Designing a nanobody against a bacterial response regulator

The target is a DNA-binding response regulator from Gammaproteobacteria.

Target sequence: MVKARILIIEDDLEISRLTAMYLEAENYETKIVNDGLLAIDTIKRYQPDLIILDLMLPGLDGIEICKQSRCFYFSPILVLTACADDMSEVSLLKLGADDYLTKPIHGSAH

Starting nanobody, numbered sequentially along the chain: QVQLVESGGGLVQVGGSLRLSCVVSGSISGLAIMGWYRQAPGKRREMVADILGTVFTNYAGSVKGRFTISRDNAKKTSYLQMNNVKPEDTGVYYCRLFFGSEYWGQGTQVTVSS

Predicted complex (target, then binder):
């Protein structure tokens, strides 16, 4: 029995695959979306218990994904960003993101 | 090198409360899973709670509703708030960190007395 279903929205193929592997080792089920344009439809079809969302995506940006998903998705959204920009954090909290984490500099090691 | 140090253990009366802390030294990913496990004498180590990010929590059925895990990423600290403790909560509590690799603290003793 898996702990929960996690959707990873991250364009970097290596980072998304490694993230999925680490979470699956902890008995999560994962699904990866590498293209932001596919994110909303995938959220609807997959119905995850948690979304991990990278703001820096080609196509529909992460802020817009968060905004649009909150029209129908009410489970937790964990946002990752490489930028310590307080304005981005404020915008995400106003859009209903549940958690905002700066991507680690050592993310290049993952 | 990553090291975990638990604190806050001790003697607590049945029905009482206790808060455990685990401070992580070194660099960690914000996506690392932090957790608390416990081991009673003669029993296997069991999961008590874990947390992914700061909001996605899981609890053992025996502690749900009584214990709360939380995490402060700025302080690199996880907390286990233990409320309404019972004799079966007695044991050594270990902090766990996982992100590809698994790290454990040395444990802090919690003893519940009547």

All structures and binding effects described here are predicted by computation, and none has been measured.

The first mutant carries L52V in the nanobody's CDR2, where the leucine rests against L23 and L50 of the target. The replacement is expected to hurt. Valine touches target Y28 instead, and the hydrogen bond to that tyrosine passes from binder N58 to binder D50. Although still hydrophobic, valine is probably too short to reach the target's leucines. The starting design remains the current lead.

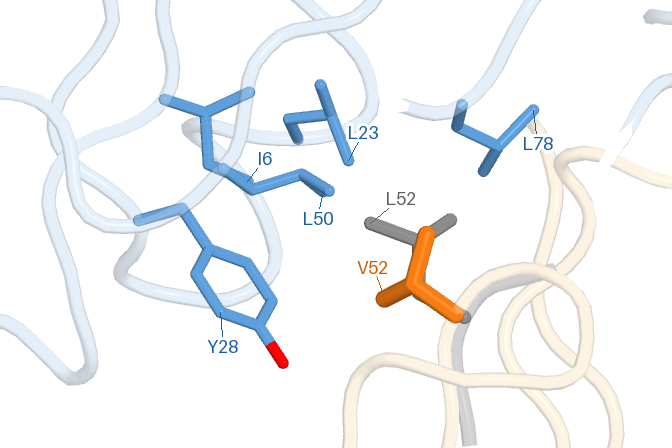
L52V, with the old side chain in gray, the new one in orange, and target residues I6, L23, Y28, L50 and L78 in blue. In every panel, a dashed line is a polar contact in that particular model; the text counts only contacts that most of the models share.

D50R reverses a charge in CDR2. The aspartate forms a salt bridge with target K3, but also lies near the negative target E26. Arginine is expected to hurt badly, and no reliable binding pose emerges. A likely reason is that a bulky positive group now faces the lysine, outweighing any attraction to the glutamate.

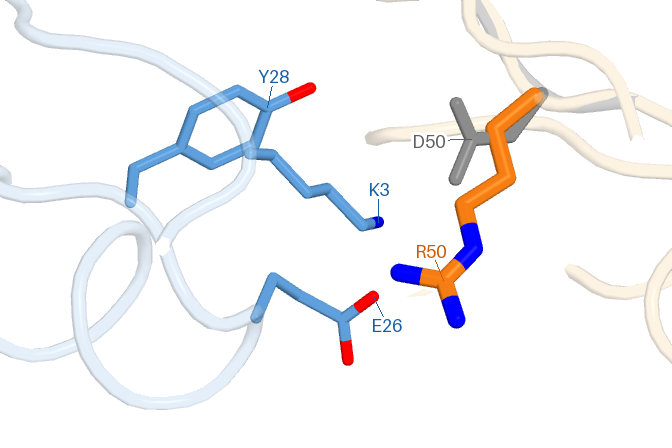
D50R laid onto the current lead's pose, beside target K3, E26 and Y28.

T54F replaces a CDR2 threonine that lies against target D99 and hydrogen bonds to it through both backbone and side chain. This is expected to hurt. Phenylalanine keeps the packing and the backbone bond, but has no hydroxyl to offer the carboxylate, which probably accounts for the loss.

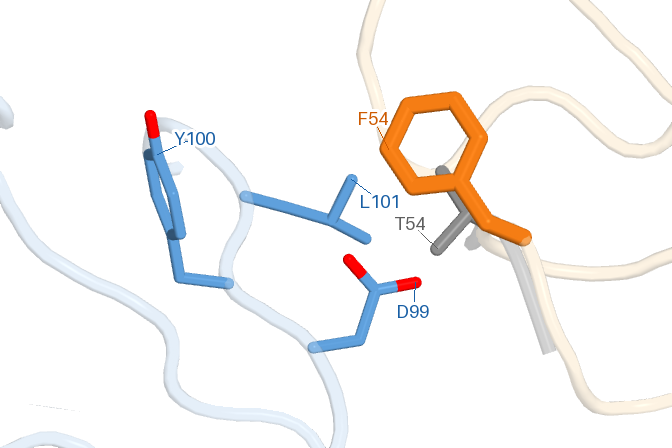
T54F with target D99, Y100 and L101.

In CDR1, G30S adds a side chain to a glycine that only grazes target L101. Little change in binding is expected, and the glycine stays. Serine does settle against L101 and hydrogen bond to the backbone of target T102, but such a bond may do little more than replace one with water.

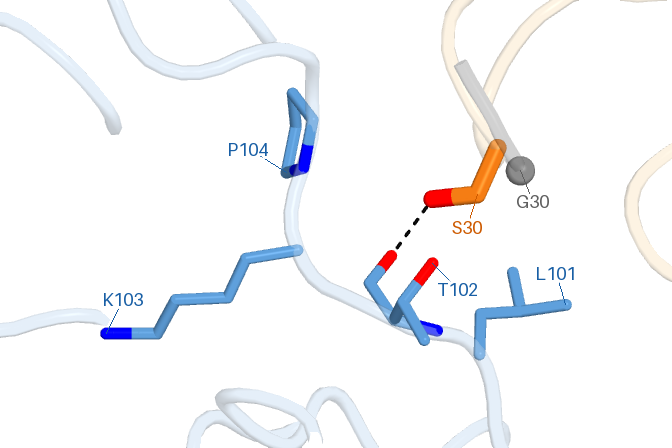
G30S with target L101, T102, K103 and P104.

L52R returns to the CDR2 leucine that contacts target L23 and L50. Here the replacement is expected to hurt severely, and the nanobody cannot be placed with confidence. Burying a charge against these nonpolar side chains would plausibly cost too much.

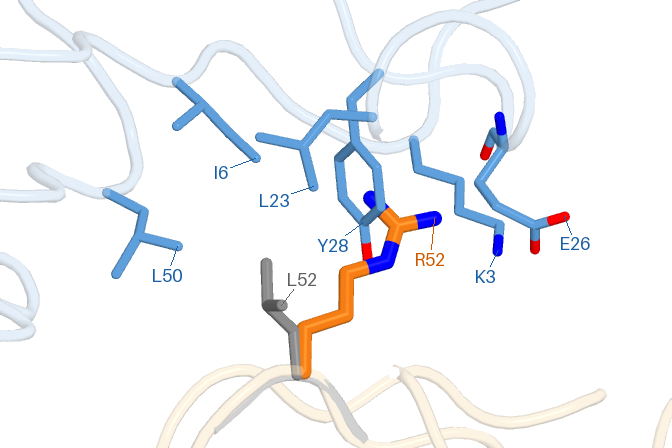
L52R laid onto the current lead's pose, near target L23, E26, Y28 and L50.

G53A adds a methyl group in CDR2, where glycine makes only faint contact with target L78, D99 and L101. The expected effect is neutral, so alanine is not kept. It packs against L78, while binder T54 loses its backbone bond to D99. In CDR1, S29 gains a hydrogen bond to the backbone of target I105, and L31 moves from target L80 to I105. These gains and losses may simply cancel.

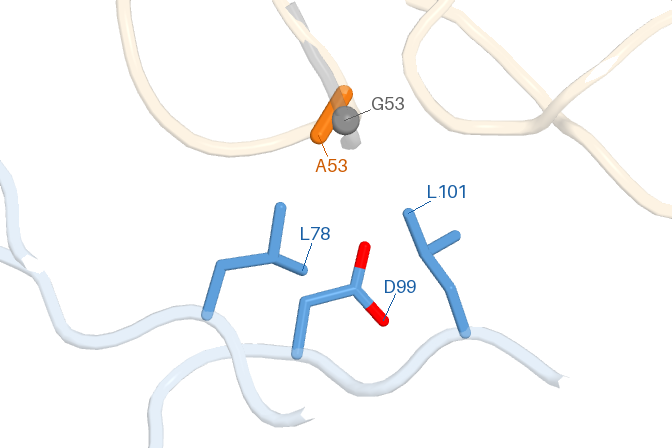
G53A with target L78, D99 and L101.

S27T alters a CDR1 serine that brushes target H106. It is expected neither to help nor to hurt, and the current lead stands. Threonine finds no lasting contact, suggesting that this position lies at the fringe of the interface.

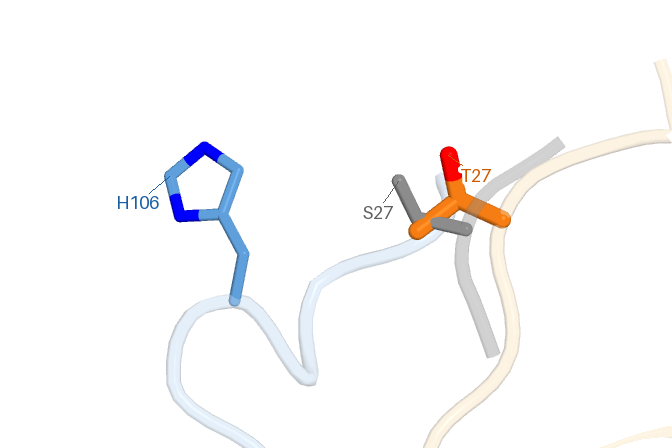
S27T with target H106.

F98Y adds a hydroxyl to a CDR3 ring that leans on target A25 and E26. Predicted binding stays about level, and phenylalanine is retained. The tyrosine lies against Y22 and E26 on the target helix, apparently exchanging one contact for another of similar worth.

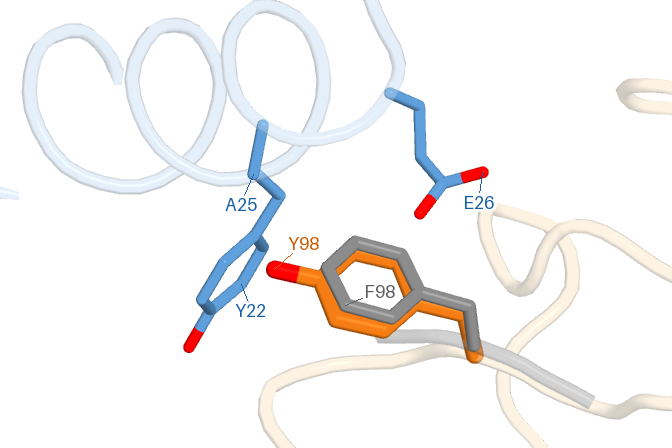
F98Y with target Y22, A25 and E26.

D50K puts lysine in place of the CDR2 aspartate that pairs with target K3 and sits near target E26. This mutant is expected to hurt binding greatly. The nanobody adopts a different pose, in which the lysine forms a salt bridge with target D99, packs against target Y100 and hydrogen bonds to its backbone. As with arginine, repulsion from K3 probably disfavors the original arrangement. Attractive contacts in a new pose need not repay the loss of the old one.

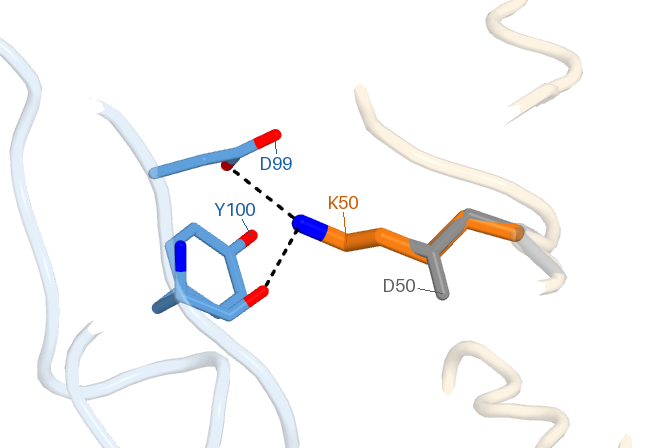
D50K with target D99 and Y100, the old binder laid onto the new pose.

With F98L, the CDR3 ring against target A25 and E26 becomes an aliphatic side chain. No real difference is expected, and the replacement is set aside. Leucine contacts target Y22 and E26, and its backbone hydrogen bonds to Y22. That tyrosine also gains a backbone bond from binder L31 and packing from binder I33, while losing contact with binder F99. Position 98 thus seems not to require a ring.

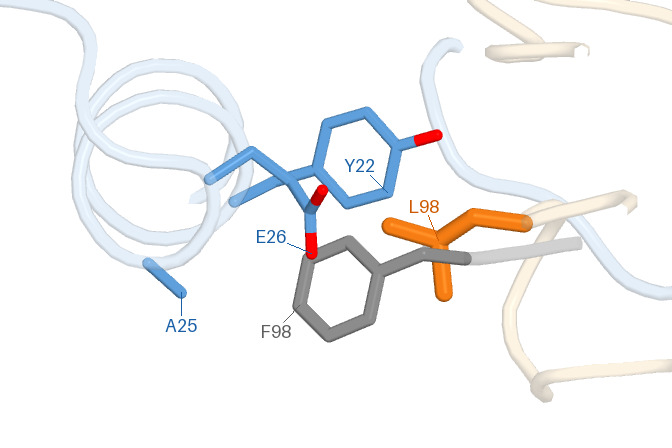
F98L with target Y22, A25 and E26.

N58D gives a negative charge to a CDR2 residue that hydrogen bonds to target Y28. Binding is expected to be much the same, so asparagine stays. The aspartate gives up that bond and only skims target K3, which suggests that the bond contributes little.

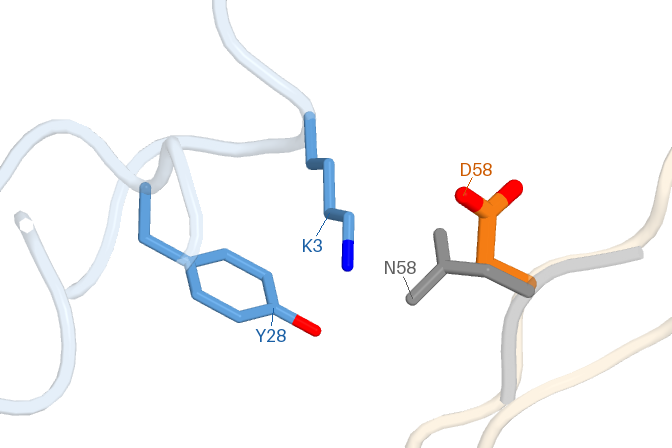
N58D with target K3 and Y28.

L52K places a lysine where the CDR2 leucine meets target L23 and L50. It is expected to hurt a great deal, and yields no dependable pose. Taken with valine and arginine, this implies that position 52 needs both nonpolar character and sufficient reach.

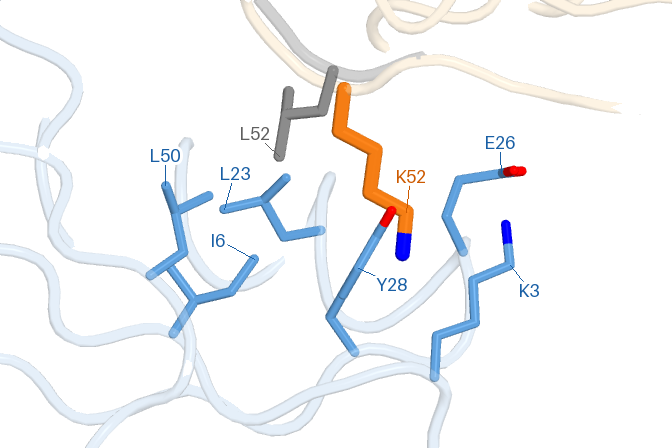
L52K laid onto the current lead's pose, near target L23, E26, Y28 and L50.

R96H changes the CDR3 arginine that forms a salt bridge with target E26. Histidine is expected to hurt. It hardly reaches the glutamate, although binder I33 picks up a contact with target Y28. Being shorter and mostly uncharged at neutral pH, histidine is probably a poor substitute in this ion pair.

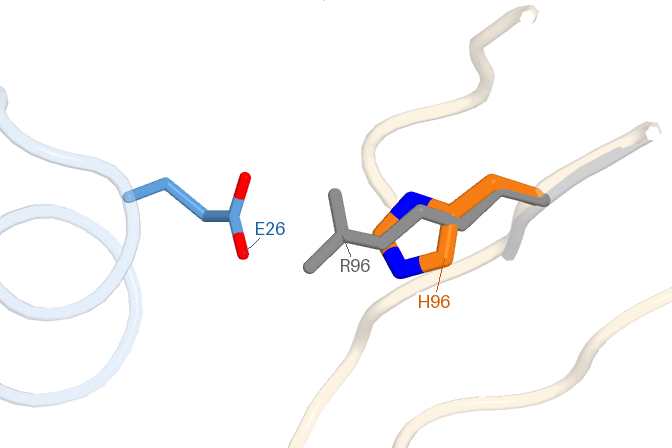
R96H with target E26.

G53R introduces a long, charged side chain at the CDR2 glycine that lightly touches target L78, D99 and L101. The replacement is expected to help, and this mutant becomes the current lead. Arginine lies along L78 and L101, forms a salt bridge with D99 and hydrogen bonds to the backbone of target Y100. The pose shifts, and packing is lost between binder L31 and target L80 and between binder T54 and target D99. Since alanine makes no difference here, the benefit probably comes from arginine's reach and charged tip.

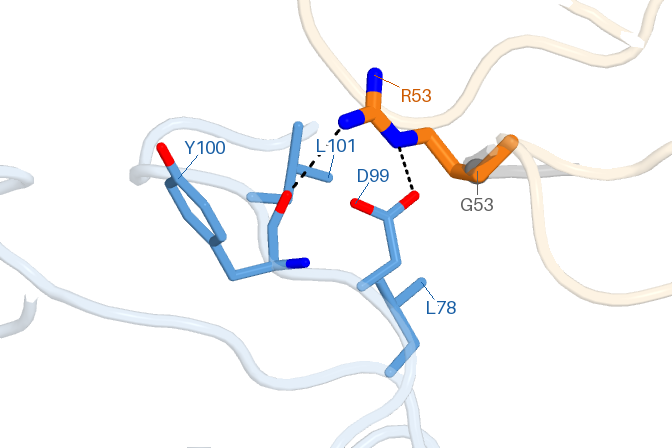
G53R with target L78, D99, Y100 and L101.

On this background, D50V exchanges the CDR2 aspartate, still paired with target K3, for a small hydrophobic residue. It is expected to hurt sharply, with no trustworthy pose, and is dropped. Valine brings no positive charge, so repulsion alone cannot explain the results at this position. Their common feature, and likely cause, is the loss of the aspartate and its salt bridge.

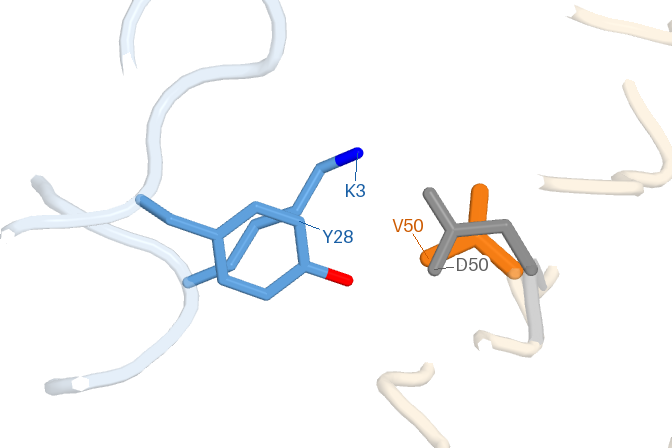
D50V laid onto the current lead's pose, beside target K3 and Y28.

F99M concerns a CDR3 phenylalanine that touches target Y22 in the starting design but rests on target G107 and A109 in the current lead. Methionine is expected to help, and is carried forward alongside G53R. It makes only glancing contact with Y22, so its own contacts do not explain the gain. Perhaps a flexible chain is easier to accommodate than a rigid ring.

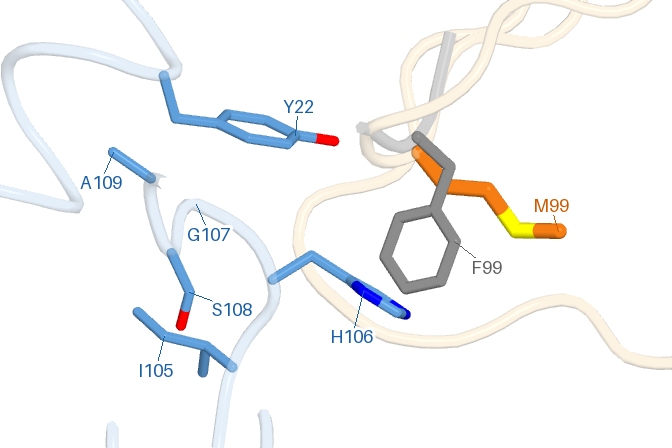
F99M with target Y22 and I105 through A109.

S29H enlarges a CDR1 serine that has no persistent contact with the target. The expected effect is negligible, leaving the current lead unchanged. Histidine reaches target A109, but this contact near the end of the chain seems to add little.

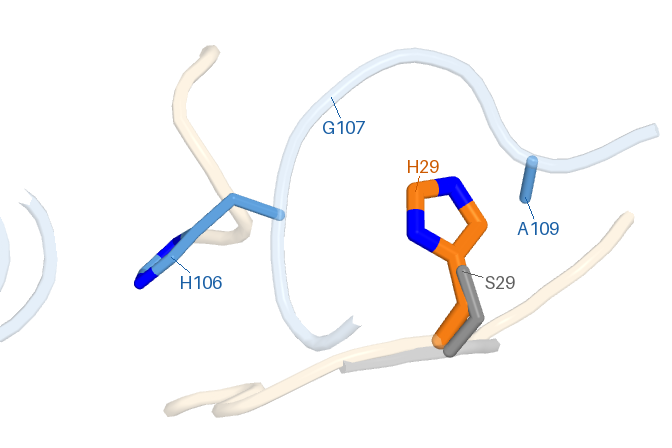
S29H with target H106, G107 and A109.

G30L puts a large nonpolar side chain on the CDR1 glycine that just reaches target L101. This is expected to hurt, so glycine is kept. Leucine packs against target L101 and T102, and binder R53 regains contact with L101. However, binder L31 loses the contact it now has with target I52, and binder D50 comes close to the like charge of target E26. Where serine is tolerated, leucine's bulk may push other residues out of place.

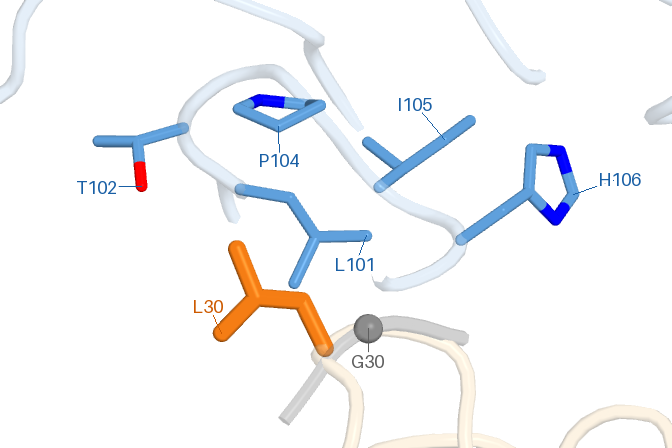
G30L with target L101, T102, P104, I105 and H106.

F56L trims a CDR2 phenylalanine nestled among target A4, Y28, D49 and L50. Leucine is expected to help, and joins the current lead. It keeps all those partners and adds target I6, while binder D50 gains packing against target K3 and binder L52 against target Y28. The smaller, branched side chain probably fits this patch more closely and lets the loop settle in.

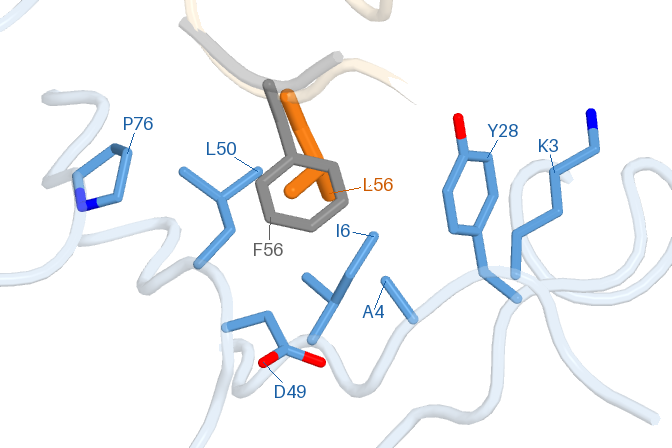
F56L with target K3, A4, I6, Y28, D49, L50 and P76.

The best design overall is G53R+F56L+F99M, and together these replacements are expected to help greatly relative to the starting nanobody.

Final sequence: QVQLVESGGGLVQVGGSLRLSCVVSGSISGLAIMGWYRQAPGKRREMVADILRTVLTNYAGSVKGRFTISRDNAKKTSYLQMNNVKPEDTGVYYCRLFMGSEYWGQGTQVTVSS

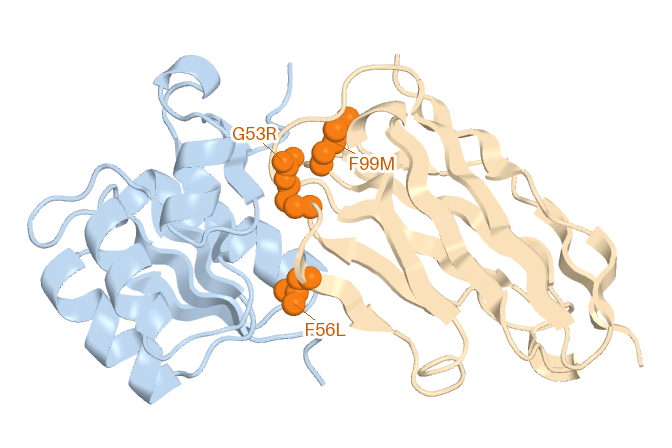
The whole final complex, with the target in pale blue, the binder in pale orange and the side chains that differ from the start as orange spheres.

In the confidently modelled final complex, CDR2 carries much of the interface, and the predictions favor matching charges around a nonpolar center. The target appears to want an acid at binder position 50 for its K3, an arginine at 53 for its D99 and Y100 backbone, and an arginine at 96 for its E26. At binder position 54, a small hydrogen bond donor for target D99 is preferred to a ring. Leucine is favored at binder positions 52 and 56, which together cover the target patch formed by I6, L23, Y28 and L50.

In CDR3, the predictions prefer methionine to phenylalanine at 99, and accept phenylalanine, tyrosine or leucine at 98. Binder L31, I33 and V55 supply further nonpolar packing, though no mutant tests them, while the replacements tried at 27, 29 and 58 make little difference. The changes to avoid, as far as the predictions go, are removing the acid at 50, shortening or adding positive charge to 52, putting phenylalanine at 54 or histidine at 96, and crowding position 30 with a bulky side chain.